Biochemist: The target is a DUF982 domain-containing protein from Rhizobium, possibly just one domain of it: MDWDATSAFTPVGLALRGQPAHRIVRTLGDAAYMLLKDWPSDDGEEYVTAVKACVDAISGEITPQQFWVAFLRAADEAGIAALTIVHR

The starting nanobody, numbered sequentially along its chain, is: QVQLVESGGGLVQAGGSLRLSCAASGFISSYARMYWYRQAPGKEREWVAAISSKSGSTRYADSVKGRFTISRDNAKNTVYLQMNSLKPEDTAVYYCNVLNVIGEGLVGAYWGQGTQVTVSA

Folding the sequences together gives this model.
């Protein structure tokens, strides 16, 4: 089966404070889990927007790509570096 | 399975107040987030208020700031929305939502059936 990825979610590594290895985010569930459990702050404007986008994406109201954009903005707000994982 | 039941809606005149409740049953992780949303006829659902499970901090949509207050009773798994100085434009079905941690890398979103708020001029 070929999953054509015009809206594909490219995995990223996130550099969390106090962790020696990058946290790999591959799915909407991974990103949502981080927003809820591992985020350094839960009251930023971009954070609230990303949580709303997560709810909307799970509910089918927006695309995974739209959620991903919101997630990266929240990461930037929180000072979390995001690195695209390059396959070799 | 999480179930959410909203209550407290009704008909009120402009300038009046209502207090909405959202009672949750089933397993709710300590990391869950609870929100109030609303949807007016013919409009998209919009976010209204949020409360942080970690810090207890609150955030509001600009349209309700200073008039609405969200609060939570963790012992009862209940979230409240105190709505003061109501305006006709606040007329909508109000929903609570829970974004719950089900397991590692697994998150679910749950909605109540909503409670109608109608504000007459």
């Amino acid at each position: 089966m070929d999953w054509d990825a015009t809206s594909a979610f490219t995995p990223v590594g996130l550099a969390l404070r106090g962790q020696p290895a990058h946290r790999i985010v591959r799915t909407l569930g991974d990103a949502a889990y981080m927003l809820l459990k591992d985020w350094p702050s839960d009251d930023g404007e971009e954070y609230v927007t990303a949580v709303k986008a997560c709810v909307d994406a799970i509910s089918g109201e927006i695309t995974p790509q739209q959620f991903w954009v919101a997630f990266l903005r929240a990461a930037d707000e929180a000072g979390i570096a995001a690195l695209t994982i390059v396959h070799r | 399975q999480v179930q959410l039941v909203e209550s407290g809606g009704g008909l009120v005149q402009a300038g009046g107040s209502l207090r909405l409740s959202c009672a949750a049953s089933g397993f709710i992780s300590s990391y869950a987030r609870m929100y109030w949303y609303r949807q007016a006829p013919g409009k998209e659902r919009e976010w209204v208020a949020a409360i942080s499970s970690k810090s207890g901090s609150t955030r509001y949509a600009d349209s309700v700031k200073g008039r609405f207050t969200i609060s939570r009773d963790n012992a009862k798994n209940t979230v409240y929305l105190q709505m003061n100085s109501l305006k006709p434009e606040d007329t909508a079905v109000y929903y609570c939502n829970v974004l719950n941690v089900i397991g590692e890398g697994l998150v679910g979103a749950y909605w109540g059936q909503g409670t109608q708020v109608t504000v007459s001029a």

How does it sit?

Structural biologist: Every structure and outcome here is computed rather than measured. CDR3 covers a largely hydrophobic helical surface including target Tyr33, Leu36, Val55 and Ile58. CDR1 reaches target Lys37, Tyr47 and Val51, while CDR2 hydrogen-bonds to the acidic loop at target Asp42 and Asp43. This is our first template, the best design so far, against which mutations are judged.

Biochemist: Should p.Leu106Ser be avoided?

Structural biologist: Not necessarily; it's predicted to be neutral. Either side chain only grazes target Gly29 and Tyr33, so there seems little to lose. The template stays.

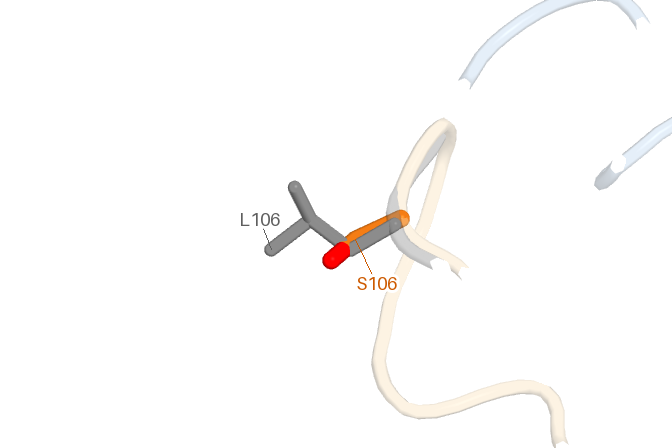
The p.Leu106Ser site, with old side chain gray and new orange; target residues, blue in close-ups, are too distant to appear. Each close-up shows one of several predicted models, with close polar atoms joined by dashes; only those that persist from model to model count as bonds in the text.

Biochemist: Is p.Leu99Tyr a stronger binder?

Structural biologist: No, it's predicted to be far weaker. Binder Leu99 nestles against target Leu36, Cys54 and Val55, where tyrosine may be too bulky. The variant has no reliable pose, so that remains a guess.

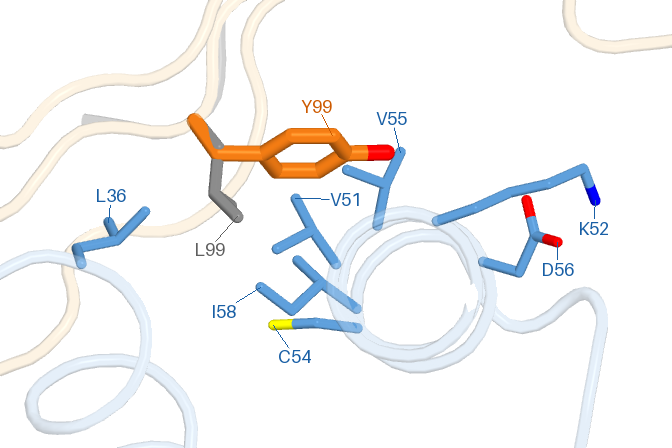
p.Leu99Tyr overlaid on the template's pose, near target Leu36, Cys54 and Val55.

Biochemist: What is the expected outcome of p.Arg33Tyr with p.Ser57Asn?

Structural biologist: Probably improved binding, and this becomes the template. Binder residue 33 gives up its salt bridge to target Asp42 and hydrogen bond to Tyr47, but its ring lies against target Leu36, Tyr47 and Val51. Binder Asn57 hydrogen-bonds to Asp42, which serine hardly reached. Either mutation could be responsible.

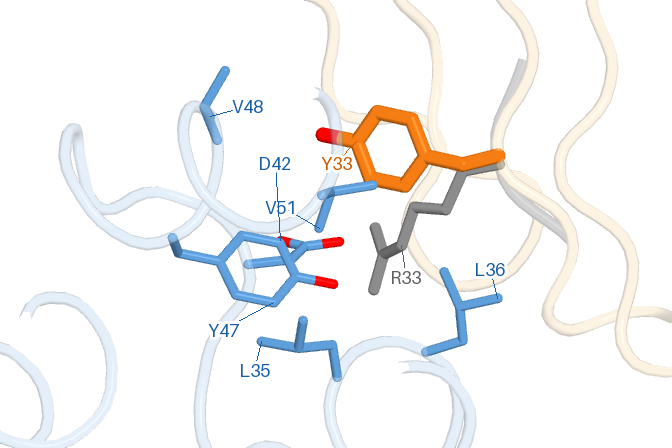
p.Arg33Tyr among target Leu36, Asp42, Tyr47 and Val51.

Biochemist: Is p.Ala109Leu a gain, a loss or neutral?

Structural biologist: A predicted gain, which we keep. Alanine touches target Ile58; leucine also reaches Val55, plausibly burying more hydrophobic surface. Elsewhere, binder Tyr37 gains a hydrogen bond to target Asp56, while binder Glu104 eases off target Tyr33.

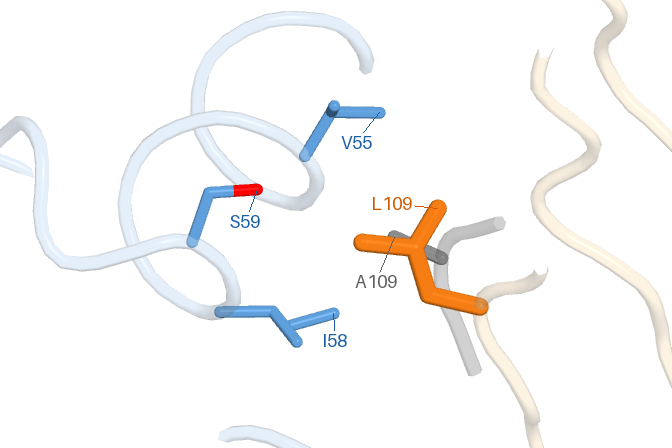
p.Ala109Leu beside target Val55 and Ile58.

Biochemist: Should we avoid p.Arg59Glu with p.Gly105Asp?

Structural biologist: Not necessarily; predicted binding is similar, so the template stands. Binder residue 59 loses a salt bridge to target Glu45 and a hydrogen bond to the Asp43 backbone. Binder Asp105 pairs with target Arg23 but sits near the like-charged Asp30. These effects may cancel.

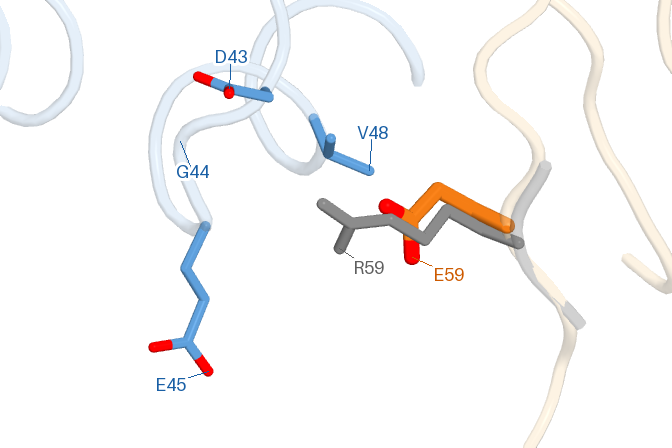
p.Arg59Glu near target Asp43, Glu45 and Val48.

Biochemist: Does p.Leu99Met with p.Glu104Trp bind more strongly?

Structural biologist: No, it's modelled as weaker. Methionine keeps target Leu36 and Val55 and adds Cys54. Tryptophan spreads over target Arg23, Asp30, Tyr33 and Met34, where glutamate only brushed Tyr33. The added contacts don't explain the loss.

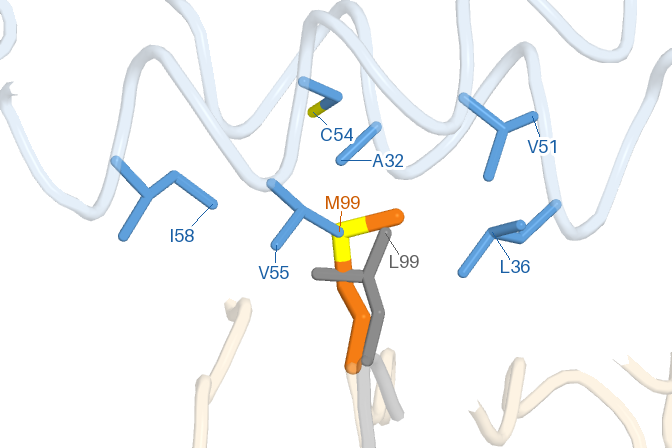
p.Leu99Met against target Leu36, Cys54 and Val55.

Biochemist: What should we expect from p.Tyr35Thr with p.Leu106Glu?

Structural biologist: Probably improved binding, making this the template. Binder Tyr35 touched target Lys52 and Val55 and hydrogen-bonded to the Lys52 backbone; threonine makes no lasting contact. Binder residue 106 stays peripheral, and the hydrogen bond to target Asp56 and salt bridge to Glu45 disappear. The contacts leave this gain unexplained.

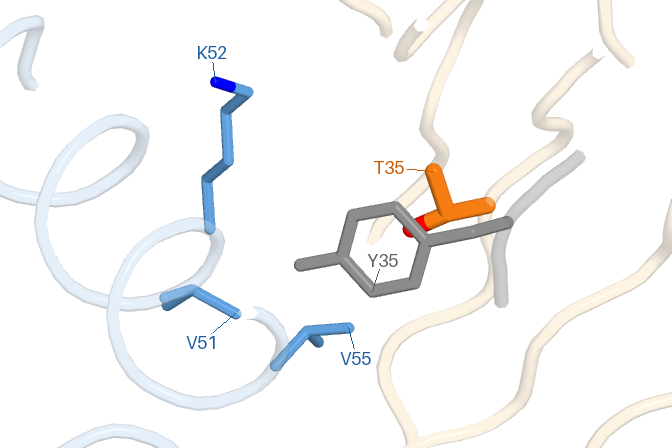
p.Tyr35Thr near target Val51, Lys52 and Val55.

Biochemist: How would you label p.Tyr31Asn with p.Ser55Gln?

Structural biologist: Neutral, by prediction, and not kept. Asparagine still meets target Leu36 and Lys37. Binder residue 55 loses its side-chain hydrogen bond to target Asp42 but keeps the backbone one, which may suffice.

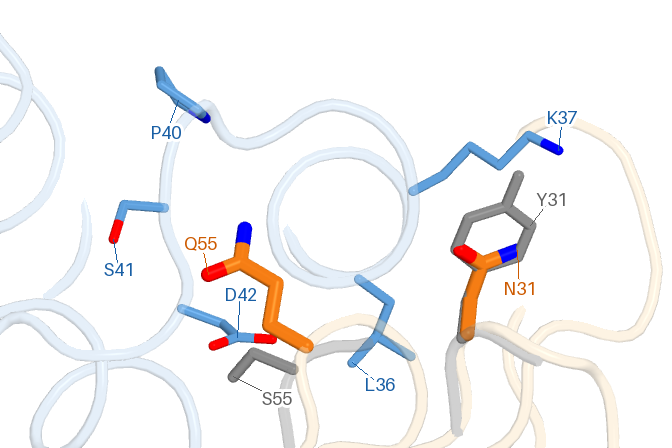
p.Tyr31Asn and p.Ser55Gln with target Leu36, Lys37 and Asp42.

Biochemist: Is p.Tyr33Trp one to avoid?

Structural biologist: Not necessarily; it's computed to be neutral. Tryptophan keeps the contact with target Val51, adds Val48 and hydrogen-bonds to Tyr47. Either aromatic ring seems to fit, and the template retains tyrosine.

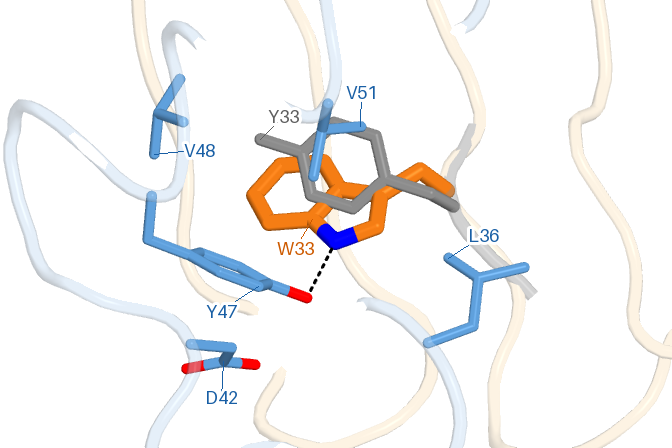
p.Tyr33Trp against target Tyr47, Val48 and Val51.

Biochemist: Is p.Tyr33Arg with p.Gly105Gln a stronger binder?

Structural biologist: No, it's predicted to be weaker. Arginine touches target Val51 without recovering its original salt bridge, and glutamine settles against target Tyr33. Losing the binder's ring is a plausible cause, though this design doesn't isolate it.

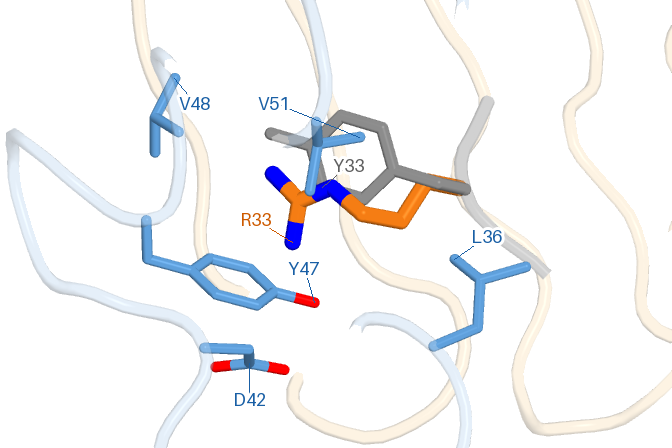
p.Tyr33Arg near target Asp42, Tyr47 and Val51.

Biochemist: What is expected of p.Tyr31Met with p.Glu106Pro?

Structural biologist: Probably diminished binding. Methionine leaves target Lys37 and only skims Leu36, while proline loses glutamate's faint contacts. CDR3 gains contacts with target Leu36 and Lys37, but binder Ser52 loses its hydrogen bond to target Asp42. Proline may reshape CDR3, though either mutation could be the cause.

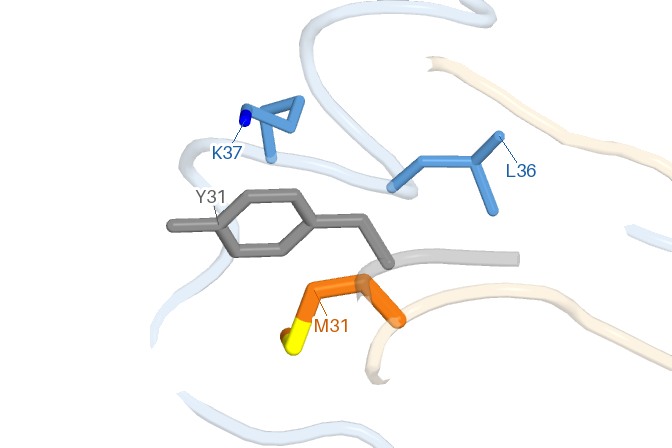
p.Tyr31Met beside target Leu36 and Lys37.

Biochemist: Gain, loss or neutral for p.Tyr31Phe?

Structural biologist: Predicted neutral, so the template holds. The ring still rests on target Lys37, though no longer on Leu36. The hydroxyl appears dispensable.

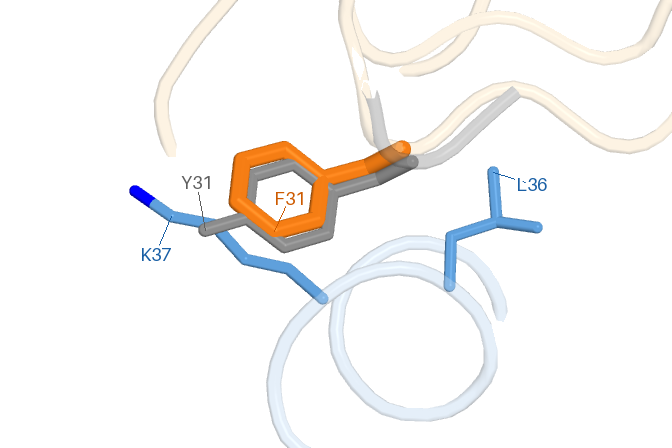
p.Tyr31Phe beside target Leu36 and Lys37.

Biochemist: Should p.Tyr33Leu with p.Ser52Ala be avoided?

Structural biologist: Yes, predicted binding drops. Leucine keeps the contact with target Val51 but offers no flat ring, and alanine cannot make serine's hydrogen bond to target Asp42. Both could contribute.

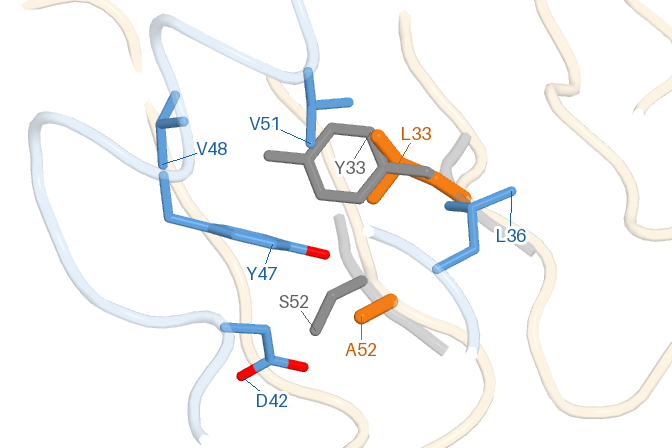
p.Tyr33Leu and p.Ser52Ala near target Asp42, Tyr47 and Val51.

Biochemist: Is p.Tyr31Ala with p.Leu109Met a stronger binder?

Structural biologist: No, it's expected to bind about as well, and isn't kept. Methionine covers target Val55 and Ile58 as leucine does. Alanine nearly lets go of target Leu36 and Lys37, suggesting that binder residue 31 matters little, unless new CDR3 contacts compensate.

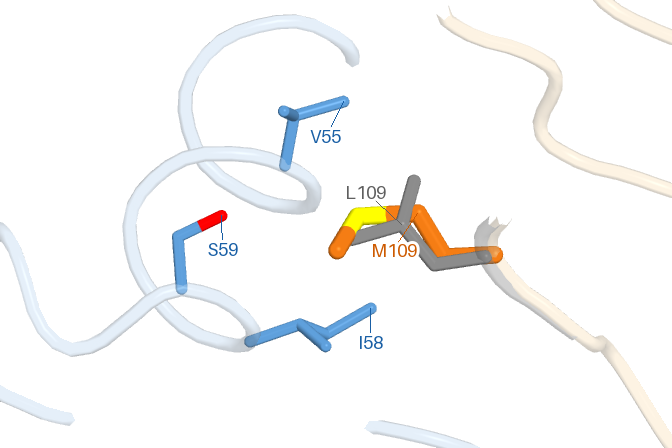
p.Leu109Met against target Val55 and Ile58.

Biochemist: What is the likely outcome of p.Lys54Val with p.Gly105Ser?

Structural biologist: Probably unchanged binding, leaving the template in place. Valine forfeits lysine's hydrogen bond to the target Trp39 backbone, while serine gains one to target Asp30, perhaps an even trade.

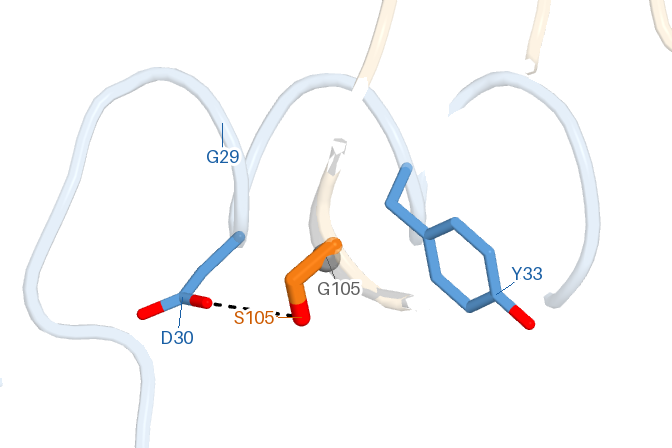
p.Gly105Ser near target Gly29, Asp30 and Tyr33.

Biochemist: How would you label p.Asn57Asp with p.Asn100Thr?

Structural biologist: A predicted gain, and the new template. Aspartate stays against target Asp43 but loses the hydrogen bond to Asp42. Binder residue 100 only grazes target Leu36 either way, though binder Val107 now rests on that leucine. Adding an acid beside an acidic loop is an unlikely route to improvement, and the contacts offer no clear reason.

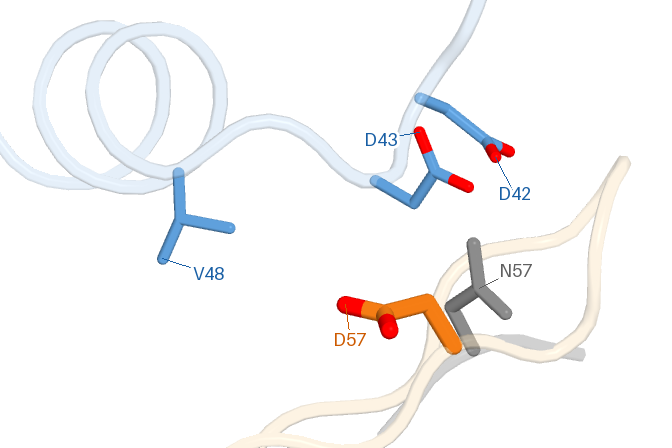
p.Asn57Asp beside target Asp42 and Asp43.

Biochemist: Should p.Tyr33Leu on its own be avoided?

Structural biologist: Yes, predicted binding drops sharply. Leucine keeps target Val51 but loses Tyr47. CDR2 also sheds contacts with target Asp42 and Asp43, and binder Asp57 ends up near Asp42's negative charge. The ring may both fill this site and help position CDR2.

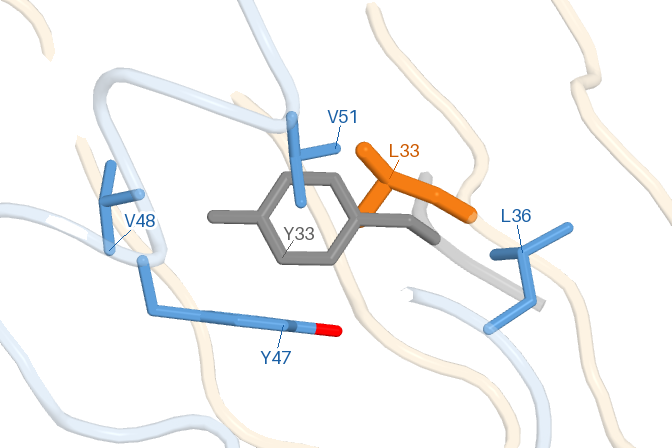
p.Tyr33Leu near target Tyr47 and Val51.

Biochemist: Does p.Tyr31Glu with p.Asp57Arg bind more strongly?

Structural biologist: No, it's modelled as weaker. Glutamate forms a salt bridge with target Lys37, but arginine merely leans on target Asp43, as aspartate did. Binder Ser52 shifts its hydrogen bond to the target Asp42 backbone, and binder Lys54 loses its bond to target Trp39. A disturbed CDR2 may outweigh the new charge pair.

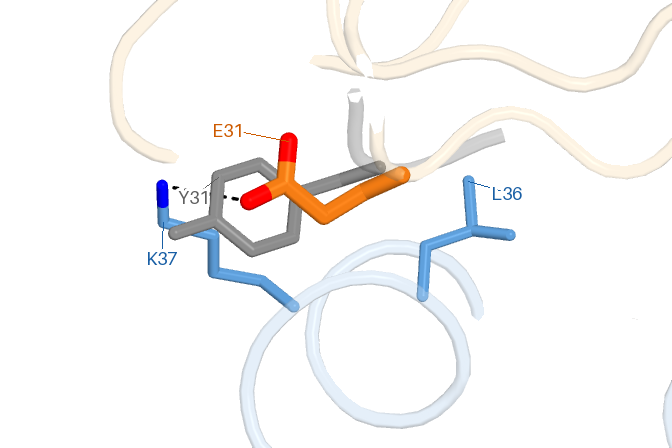
p.Tyr31Glu beside target Leu36 and Lys37.

Biochemist: Which design is best overall?

Structural biologist: The template carrying p.Arg33Tyr, p.Tyr35Thr, p.Ser57Asp, p.Asn100Thr, p.Leu106Glu and p.Ala109Leu. It is predicted to bind far better than the start, with a confidently modelled interface.

Its sequence is: QVQLVESGGGLVQAGGSLRLSCAASGFISSYAYMTWYRQAPGKEREWVAAISSKSGDTRYADSVKGRFTISRDNAKNTVYLQMNSLKPEDTAVYYCNVLTVIGEGEVGLYWGQGTQVTVSA

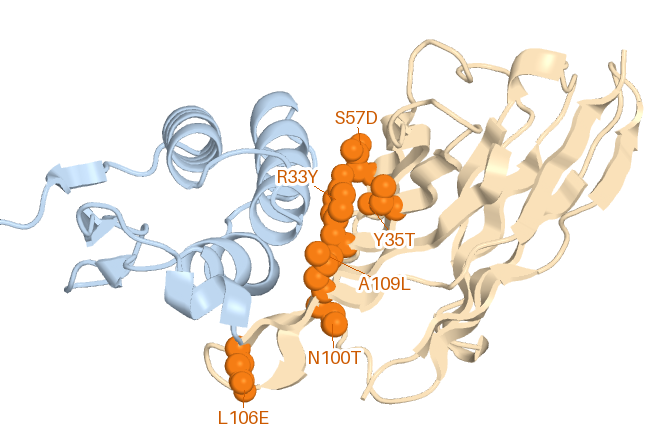
The final complex, target pale blue and binder pale orange, with side chains that differ from the start as orange spheres.

Biochemist: So what does this target want from a binder?

Structural biologist: The predictions favor an aromatic ring at binder position 33, against target Tyr47 and Val51, and a sizeable aliphatic side chain at 109, over target Val55 and Ile58. Binder Leu99, Val101 and Val107 cover target Leu36, though the valines are untested. Binder Ser52, Lys54 and Ser55 hydrogen-bond to the target's Asp42 loop; the latter two seem replaceable, and binder positions 31, 105 and 106 accept several substitutions.

The clearest things to avoid are leucine at binder position 33 and tyrosine at 99. Arginine at 33 or 57, alanine at 52, tryptophan at 104 and proline at 106 are suspect, but appear in weaker designs only alongside other mutations. Extra contacts or salt bridges alone don't reliably improve predicted binding.